# Mutations in a minibinder against NAD(P)H-dependent oxidoreductase subunit E

The binder covers a mostly helical surface of bacterial NAD(P)H-dependent oxidoreductase subunit E, where nonpolar side chains lie among acidic and polar ones. All structures and outcomes here are computed, not measured.

Target sequence: MSKFKYTPENEAKFQEQIKRYPNSNSMMLPALWLVQEQEGWVSPDAMIFVAEKLNKAPIEVYEFATFYTMFNLKPIGTYHIELCKTLSCMVMGSKDLKKFIKDTIGIGPGETSEDGLFHFSEVECLGACGGAPMFALNGEYHENQSIDSLKKVIEECRNASKSSK

Starting design, 81 residues: GRLSLAERADKLEAMFERAKRDHDPPEEFIDDAVEILRASGSTNPNKLEAFKQRLRKAIAGDKDAEAKFYQLIRLLRLIAQ

Computed backbone of the complex, before any changes:
């Protein structure tokens, strides 16, 4: 039995979509996309859950999820930090922020922290980055960052994780 | 006694982690993974050879092959429980 569950909102979306698409094969993509919107990645527990939801073998879900490059197959943690590595960000100090993340959280690019709270990656900006140095936290941009501001963001994420339990 | 299915999946993961450090190709573990899947009874056995061939093709030349295979191993551990 899978540990994963849709949120009530995502369960409602799933039930609405299955009414439109009575063929369980056509629901594989929408079902997995809801997982990814909710968790940021498609975990093995989520694959079991989707398999049960659609009456499919788990490896059918696995093959589908690995076939499409849009699905993230590595845990991103509760908070995904995407640090801009554009030249302007590097000149303005993103290298120091990267080092601070390694020293404080213990992770480099592509890694998830031991407690599962943070995932770190480096990204290119879309050609112009006006607020260097910057990172995105779960898709929300944080511009003009310093060691002190990043430290505060990390502490806020850790505190929020403890109180949301 | 013999190793349980879950113990076989755990051992496969440990061997794969060592192989990653030694830069051994993940293709060497495909047969072991499929045998665990076969023993689990979770999949129609008539479909396993085709799945194995698709898995070989998907892993060959894929820069994400290690991540994909690691996720397969983790899935096998859940199935084996």
């Amino acid at each position: 039995m899978s540990k994963f569950k849709y949120t009530p909102e995502n369960e409602a979306k799933f039930q609405e979509q299955i009414k439109r698409y009575p063929n369980s094969n056509s629901m594989m993509l929408p079902a997995l996309w809801l997982v990814q919107e909710q968790e940021g990645w498609v975990s093995p527990d989520a694959m079991i859950f989707v398999a049960e939801k659609l009456n499919k073998a788990p490896i059918e879900v696995y093959e589908f999820a690995t076939f499409y490059t849009m699905f993230n197959l590595k845990p991103i943690g509760t908070y995904h930090i995407e640090l801009c590595k554009t030249l302007s960000c590097m000149v303005m100090g993103s290298k120091d922020l990267k080092k601070f993340i390694k020293d404080t959280i213990g992770i480099g690019p592509g890694e998830t922290s031991e407690d599962g709270l943070f995932h770190f990656s480096e990204v290119e900006c879309l050609g112009a980055c006006g607020g260097a140095p910057m990172f995105a936290l779960n898709g929300e941009y944080h511009e003009n960052q310093s060691i002190d501001s990043l430290k505060k963001v990390i502490e806020e994420c850790r505190n929020a994780s403890k109180s949301s339990k | 006694g013999r190793l349980s299915l879950a113990e076989r999946a755990d051992k496969l993961e440990a061997m794969f982690e060592r192989a990653k450090r030694d830069h051994d190709p993940p293709e060497e573990f495909i047969d072991d993974a499929v045998e665990i899947l076969r023993a689990s009874g979770s999949t129609n056995p008539n479909k396993l050879e085709a799945f194995k061939q698709r898995l070989r093709k998907a892993i060959a030349g894929d820069k994400d092959a290690e991540a994909k295979f690691y996720q397969l191993i983790r899935l096998l551990r859940l199935i084996a429980q």

Helix 4 of the binder lies across the target's Pro44, Met47, Ile48, Pro58 and Tyr62, while helices 2 and 3 reach Ile59 and Glu63. Each candidate is made from and compared with the parent, the best design so far.

## 1. L75F

The binder's Leu75, in helix 4, packs against the target's Pro44, Met47, Ile48, Pro58 and Tyr62. With phenylalanine in its place, predicted binding is sharply reduced. No reliable binding pose emerges, perhaps because the rigid ring is too large for this nonpolar pocket.

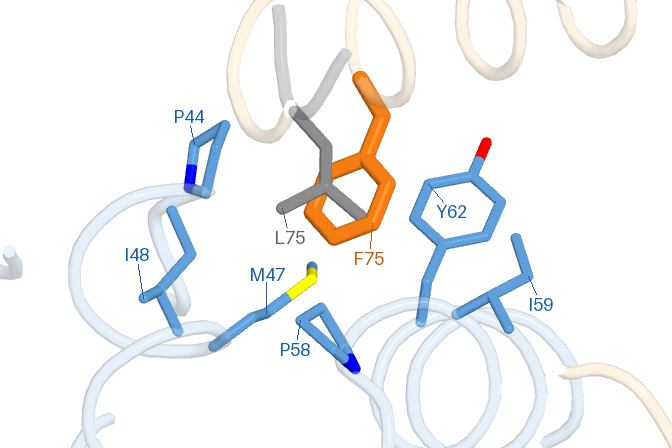
L75F beside the target's Pro44, Met47, Ile48, Pro58 and Tyr62, with the old side chain gray, the new one orange and target residues blue. Only one of the repeated predictions is pictured each time, with dashes for its possible hydrogen bonds; the text counts only contacts that most of the models share.

## 2. L78W

One turn along, the binder's Leu78 rests on the target's Pro44, Asp45 and Ile48. The tryptophan candidate scores far below the parent. Its placement is uncertain, and the bulky indole may keep the helix from lying close.

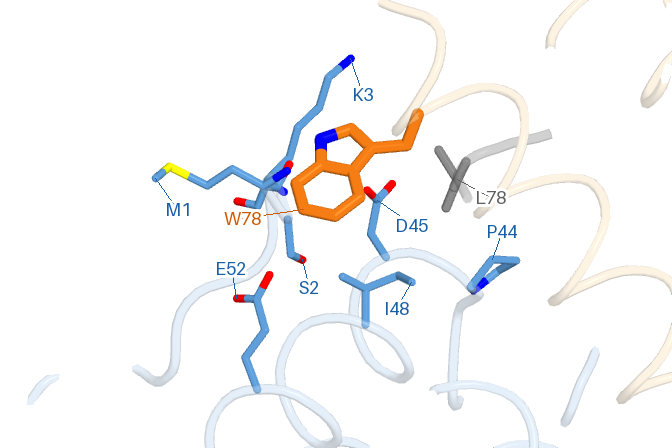
L78W with the target's Pro44, Asp45 and Ile48.

## 3. L37N, A67R, Q71D

The binder's Leu37, in helix 2, touches the target's Ile59. In helix 4, Ala67 grazes the target's Lys74, and Gln71 contacts Pro44 and Leu73, hydrogen bonding to the latter's backbone. The modelled interface deteriorates severely, leaving no dependable pose. Lost nonpolar packing or an arginine near a lysine could contribute, but the mutations cannot be separated.

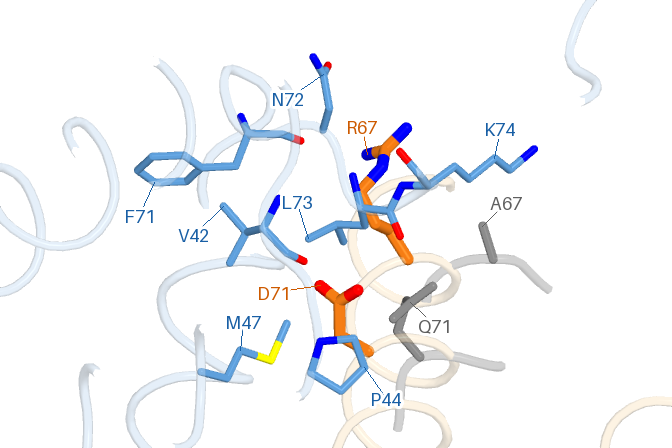
Q71D and A67R near the target's Pro44, Leu73 and Lys74.

## 4. F69Y

The binder's Phe69, in helix 4, only brushes the target's Tyr62. Adding a hydroxyl gives a candidate that greatly underperforms in silico. It has no settled pose, which so marginal a contact does not explain.

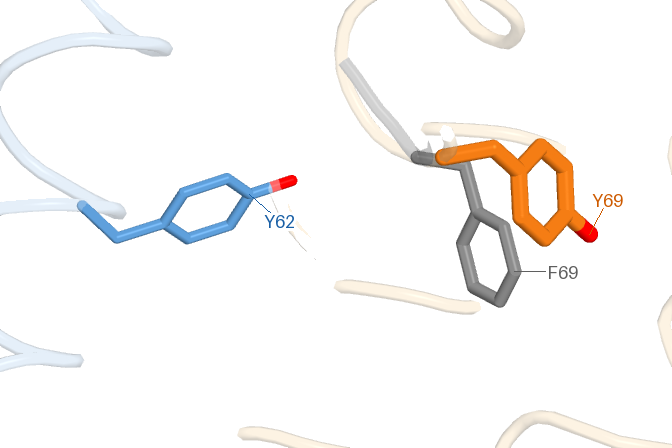
F69Y next to the target's Tyr62.

## 5. L75Q

Glutamine replaces the binder's Leu75 in the pocket between the target's Met47, Ile48 and Tyr62. Predicted binding is greatly reduced. The complex cannot be modelled with confidence, plausibly because a buried amide gives up water and finds few hydrogen-bond partners.

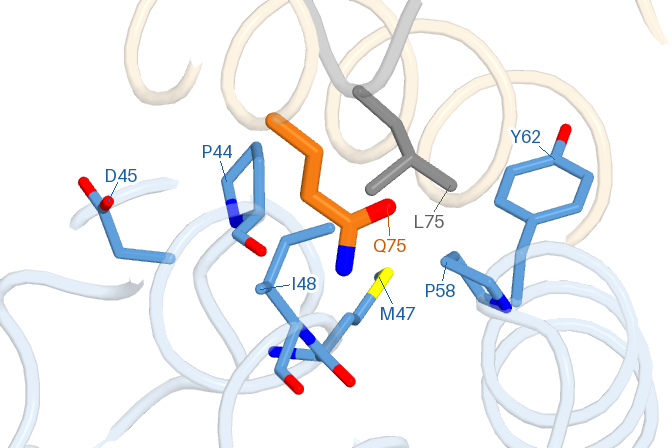
L75Q among the target's Pro44, Met47, Ile48, Pro58 and Tyr62.

## 6. L75E

The same binder leucine, surrounded by the target's nonpolar side chains, becomes glutamate. This candidate falls far below the parent and lacks a reliable pose. Burying a charge is probably costly, especially near the target's acidic Asp45.

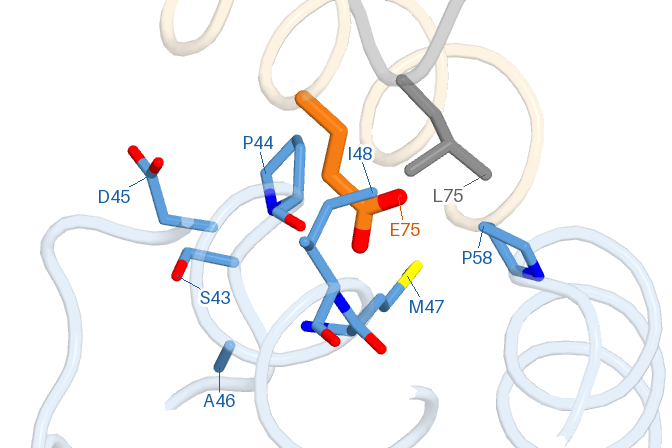
L75E with the target's Pro44, Asp45, Met47, Ile48 and Pro58.

## 7. F69K

Lysine takes the place of the binder's Phe69, at the fringe of the target's Tyr62. The modelled interface deteriorates badly, with no trustworthy pose. Given the tyrosine result, Phe69 may support the binder's own fold, although the contacts cannot establish this.

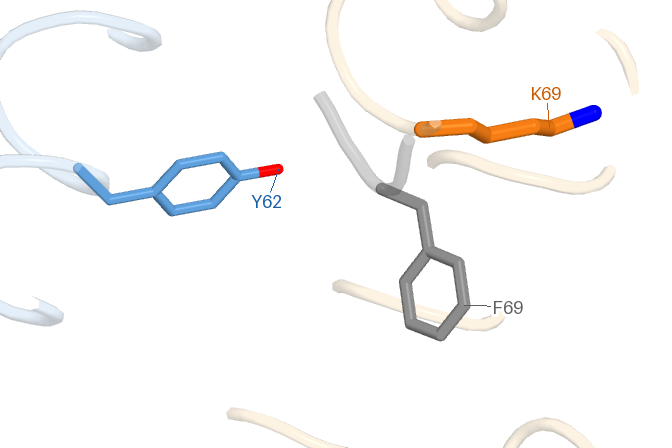
F69K alongside the target's Tyr62.

## 8. L55Y, Q71R, L72Y

The binder's Leu55, in helix 3, skims the target's Tyr62, while Leu72 packs against it and Gln71 meets Pro44 and Leu73. The candidate underperforms in silico by a wide margin. Its pose is unresolved. The larger side chains may crowd the interface, but none can be singled out.

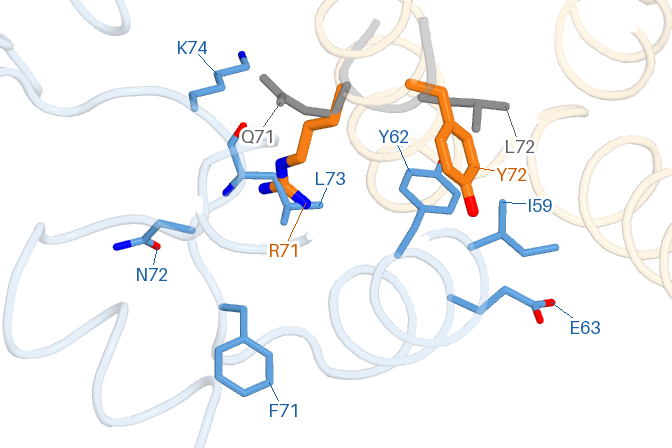
Q71R and L72Y near the target's Tyr62, Leu73 and Lys74.

## 9. L78F

Phenylalanine replaces the binder's Leu78, which lies against the target's Pro44, Asp45 and Ile48. Predicted binding is again much reduced, without a credible pose. Together with tryptophan, this suggests that the site suits a branched aliphatic side chain better than a ring.

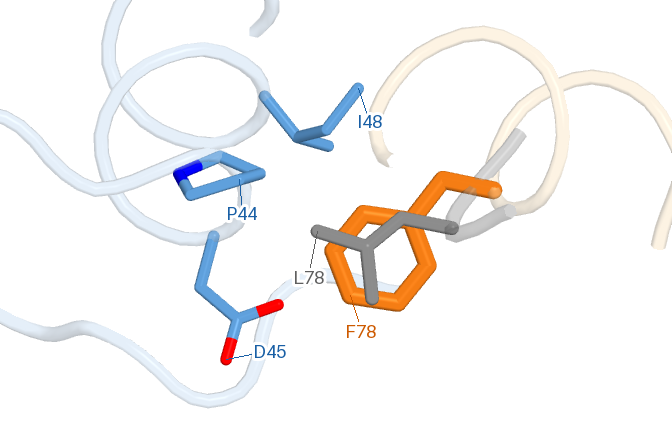
L78F beside the target's Pro44, Asp45 and Ile48.

## 10. A50F

The binder's Ala50, in helix 3, makes no consistent contact with the target. With phenylalanine here, the candidate scores far above the parent and replaces it.

The new ring packs against the target's Phe67, probably covering nonpolar surface that alanine cannot reach. Nearby contacts also shift. The binder's Ser40 now touches Ile59, Ser42 hydrogen bonds to Glu63, and Lys47 packs against Glu63. Meanwhile, the binder's Thr43 leaves Ile59, and Phe51 leaves both Ile59 and Glu63.

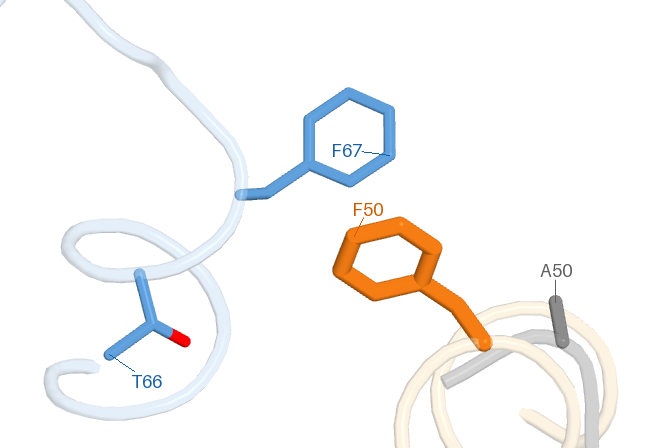
A50F with the target's Thr66 and Phe67.

## 11. L37V, S42D, F50Y

The binder's Leu37 touches the target's Ile59, Ser42 in a loop hydrogen bonds to Glu63, and Phe50 meets Phe67. The modelled interface deteriorates steeply, and no firm pose remains. Repulsion between the new aspartate and Glu63 is plausible, though either accompanying mutation could contribute.

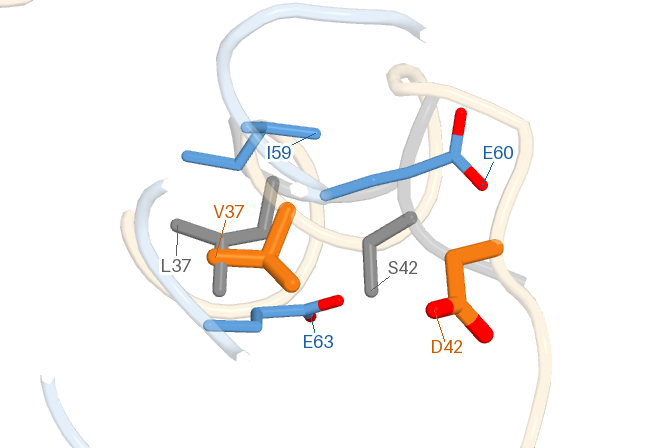
S42D and L37V near the target's Ile59, Glu60 and Glu63.

## 12. L75E

Glutamate is tried in the parent carrying Phe50, where the binder's Leu75 still fills the target's nonpolar pocket. The candidate scores far lower and cannot be placed reliably. The added aromatic contact apparently does not offset a charge at this position.

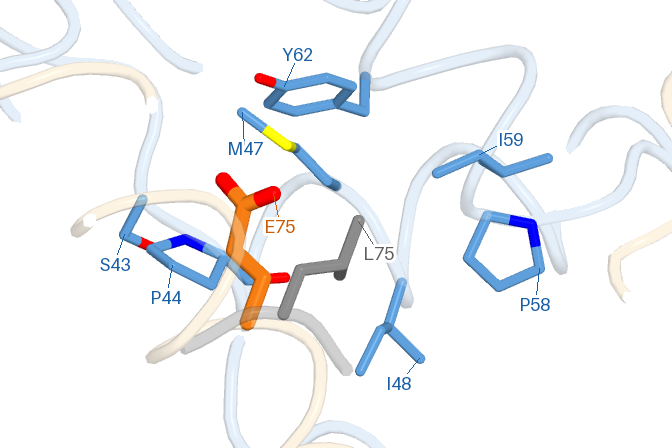
L75E among the target's Pro44, Met47, Ile48, Pro58 and Tyr62.

## 13. S40Q

The binder's Ser40, in helix 2, touches the target's Ile59. Predicted binding is improved with glutamine, and the mutation is carried forward. The contact partner stays the same, so the reason is uncertain. The longer side chain may cover Ile59 more fully, and glutamine generally favors helices more than serine does.

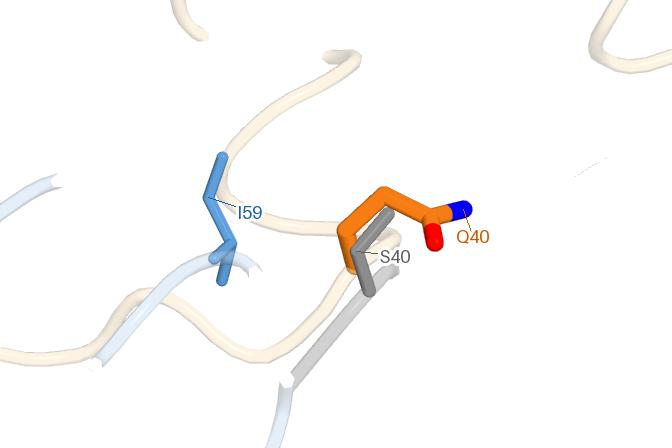
S40Q against the target's Ile59.

## 14. L37M, A67D, Q71V

In this parent, the binder's Leu37 contacts the target's Ile59, and Ala67 packs against Lys74. The binder's Gln71 touches Pro44 and Leu73 and bonds to the Leu73 backbone. The candidate outperforms the parent in silico, and all three mutations are kept.

The binder's Met37 spans Ile59, Tyr62 and Glu63, and Asp67 forms a salt bridge with Lys74. Val71 gives up the glutamine's contacts to pack against Met47 and Tyr62, while the binder's Arg54 gains a hydrogen bond to the Thr66 backbone. Broader packing and charge pairing may both help, but their shares are unknown.

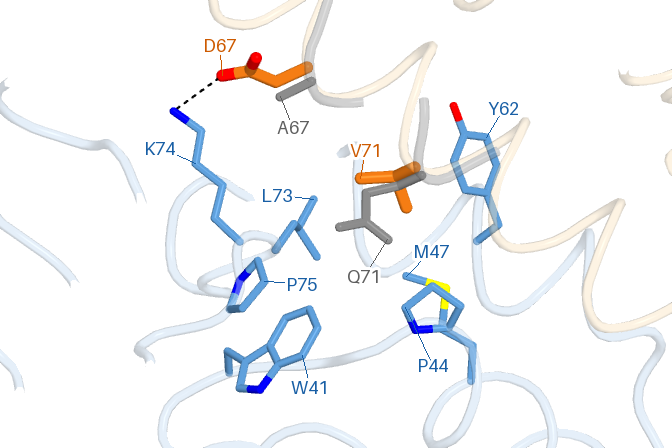
Q71V and A67D with the target's Met47, Tyr62, Leu73 and Lys74.

## 15. R54M

The binder's Arg54, in helix 3, hydrogen bonds to the target's Tyr62 and Thr66. With methionine, predicted binding is essentially unchanged, and the parent is retained. Met54 only grazes Tyr62, but the binder's Phe51 now packs against that ring. Either this compensates, or the arginine's bonds contribute little overall.

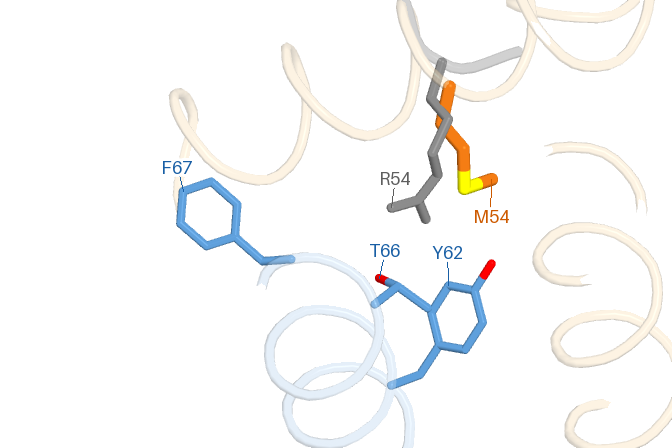
R54M near the target's Tyr62, Thr66 and Phe67.

## 16. F50A, K68A, L78Y

The binder's Phe50 meets the target's Phe67, and Leu78 touches Pro44, Asp45 and Ile48. Its Lys68, in helix 4, packs against Thr66 and Leu73 and hydrogen bonds to Tyr62 and the Thr66 backbone. The candidate scores far below the parent.

Ala50 loses Phe67, Ala68 keeps only its backbone bond to Tyr62, and Tyr78 retains the leucine's partners. The binder's Arg54 loses its bond to Tyr62 and packs against Thr66, while Phe51 meets Tyr62. Earlier single mutations implicate positions 50 and 78, but the cost of removing Lys68 is not isolated.

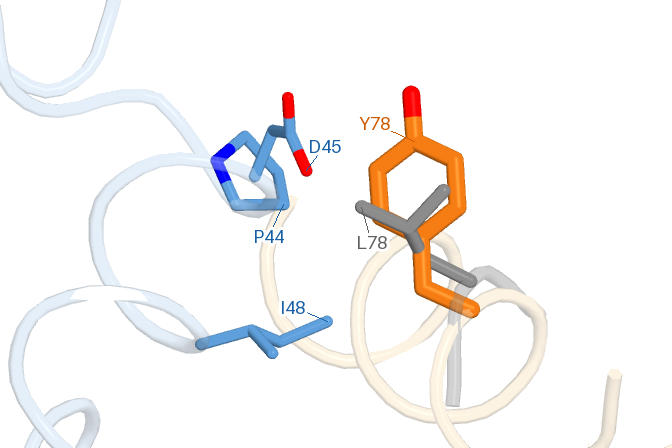
L78Y with the target's Pro44, Asp45 and Ile48.

## 17. F50Y, L72F, I79P

The binder's Phe50 contacts the target's Phe67, Leu72 contacts Tyr62, and Ile79, in helix 4, contacts Ile48 and Pro58. Predicted binding is reduced, so the parent stands.

Tyr50 keeps Phe67, Phe72 reaches Ile59 as well as Tyr62, and the binder's Phe51 touches Tyr62. Pro79 loses Pro58 and scarcely reaches Ile48. Lost packing and proline's tendency to disrupt helices could explain the decline, though the other mutations may share in it.

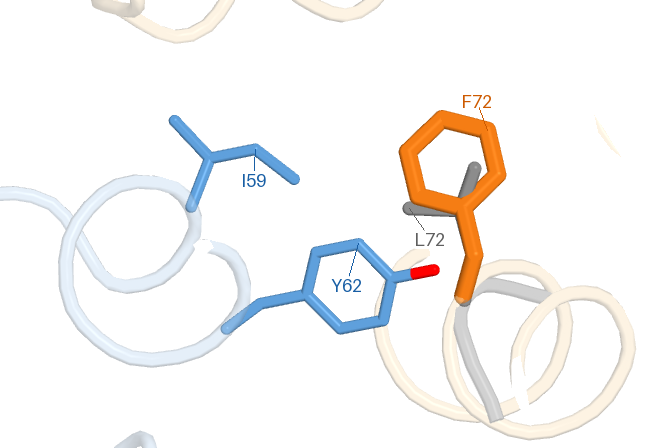
L72F beside the target's Ile59 and Tyr62.

## The final design

Candidate 14 is the best overall, carrying L37M, S40Q, A50F, A67D and Q71V. It scores far above the starting design, with a confidently predicted interface.

Final sequence: GRLSLAERADKLEAMFERAKRDHDPPEEFIDDAVEIMRAQGSTNPNKLEFFKQRLRKAIAGDKDAEDKFYVLIRLLRLIAQ

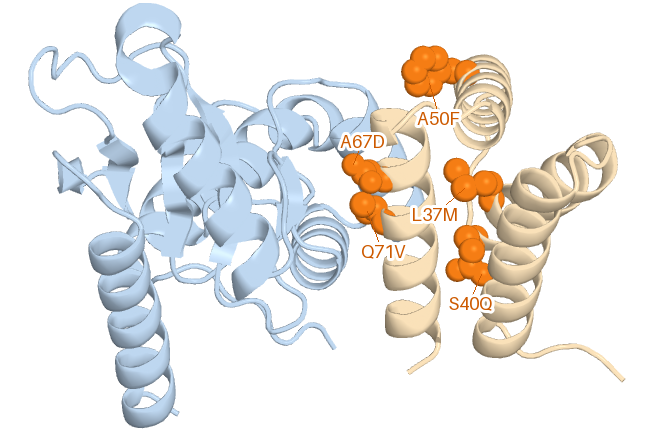
The final complex, with the target pale blue, the binder pale orange and side chains that differ from the start as orange spheres.

## What the target wants from a binder

The predictions favor an aliphatic face on binder helix 4. Leu75 fills the pocket formed by the target's Pro44, Met47, Ile48, Pro58 and Tyr62, with Leu78 alongside. The binder's Val71, Leu72 and Ile79 extend this face, although none is tested alone.

Beyond that core, the models favor phenylalanine at binder position 50 against the target's Phe67, and glutamine at 40 against Ile59. Methionine at 37 and an aspartate at 67 facing the target's Lys74 are supported only together with Val71. The best design also keeps the hydrogen bonds of its Ser42 and Lys68, whereas position 54 accepts arginine or methionine.

The predictions argue against aromatic, polar or charged replacements for the binder's Leu75, rings at 78, and tyrosine or lysine in place of Phe69. More tentatively, they disfavor proline at 79 and an acid facing the target's Glu63.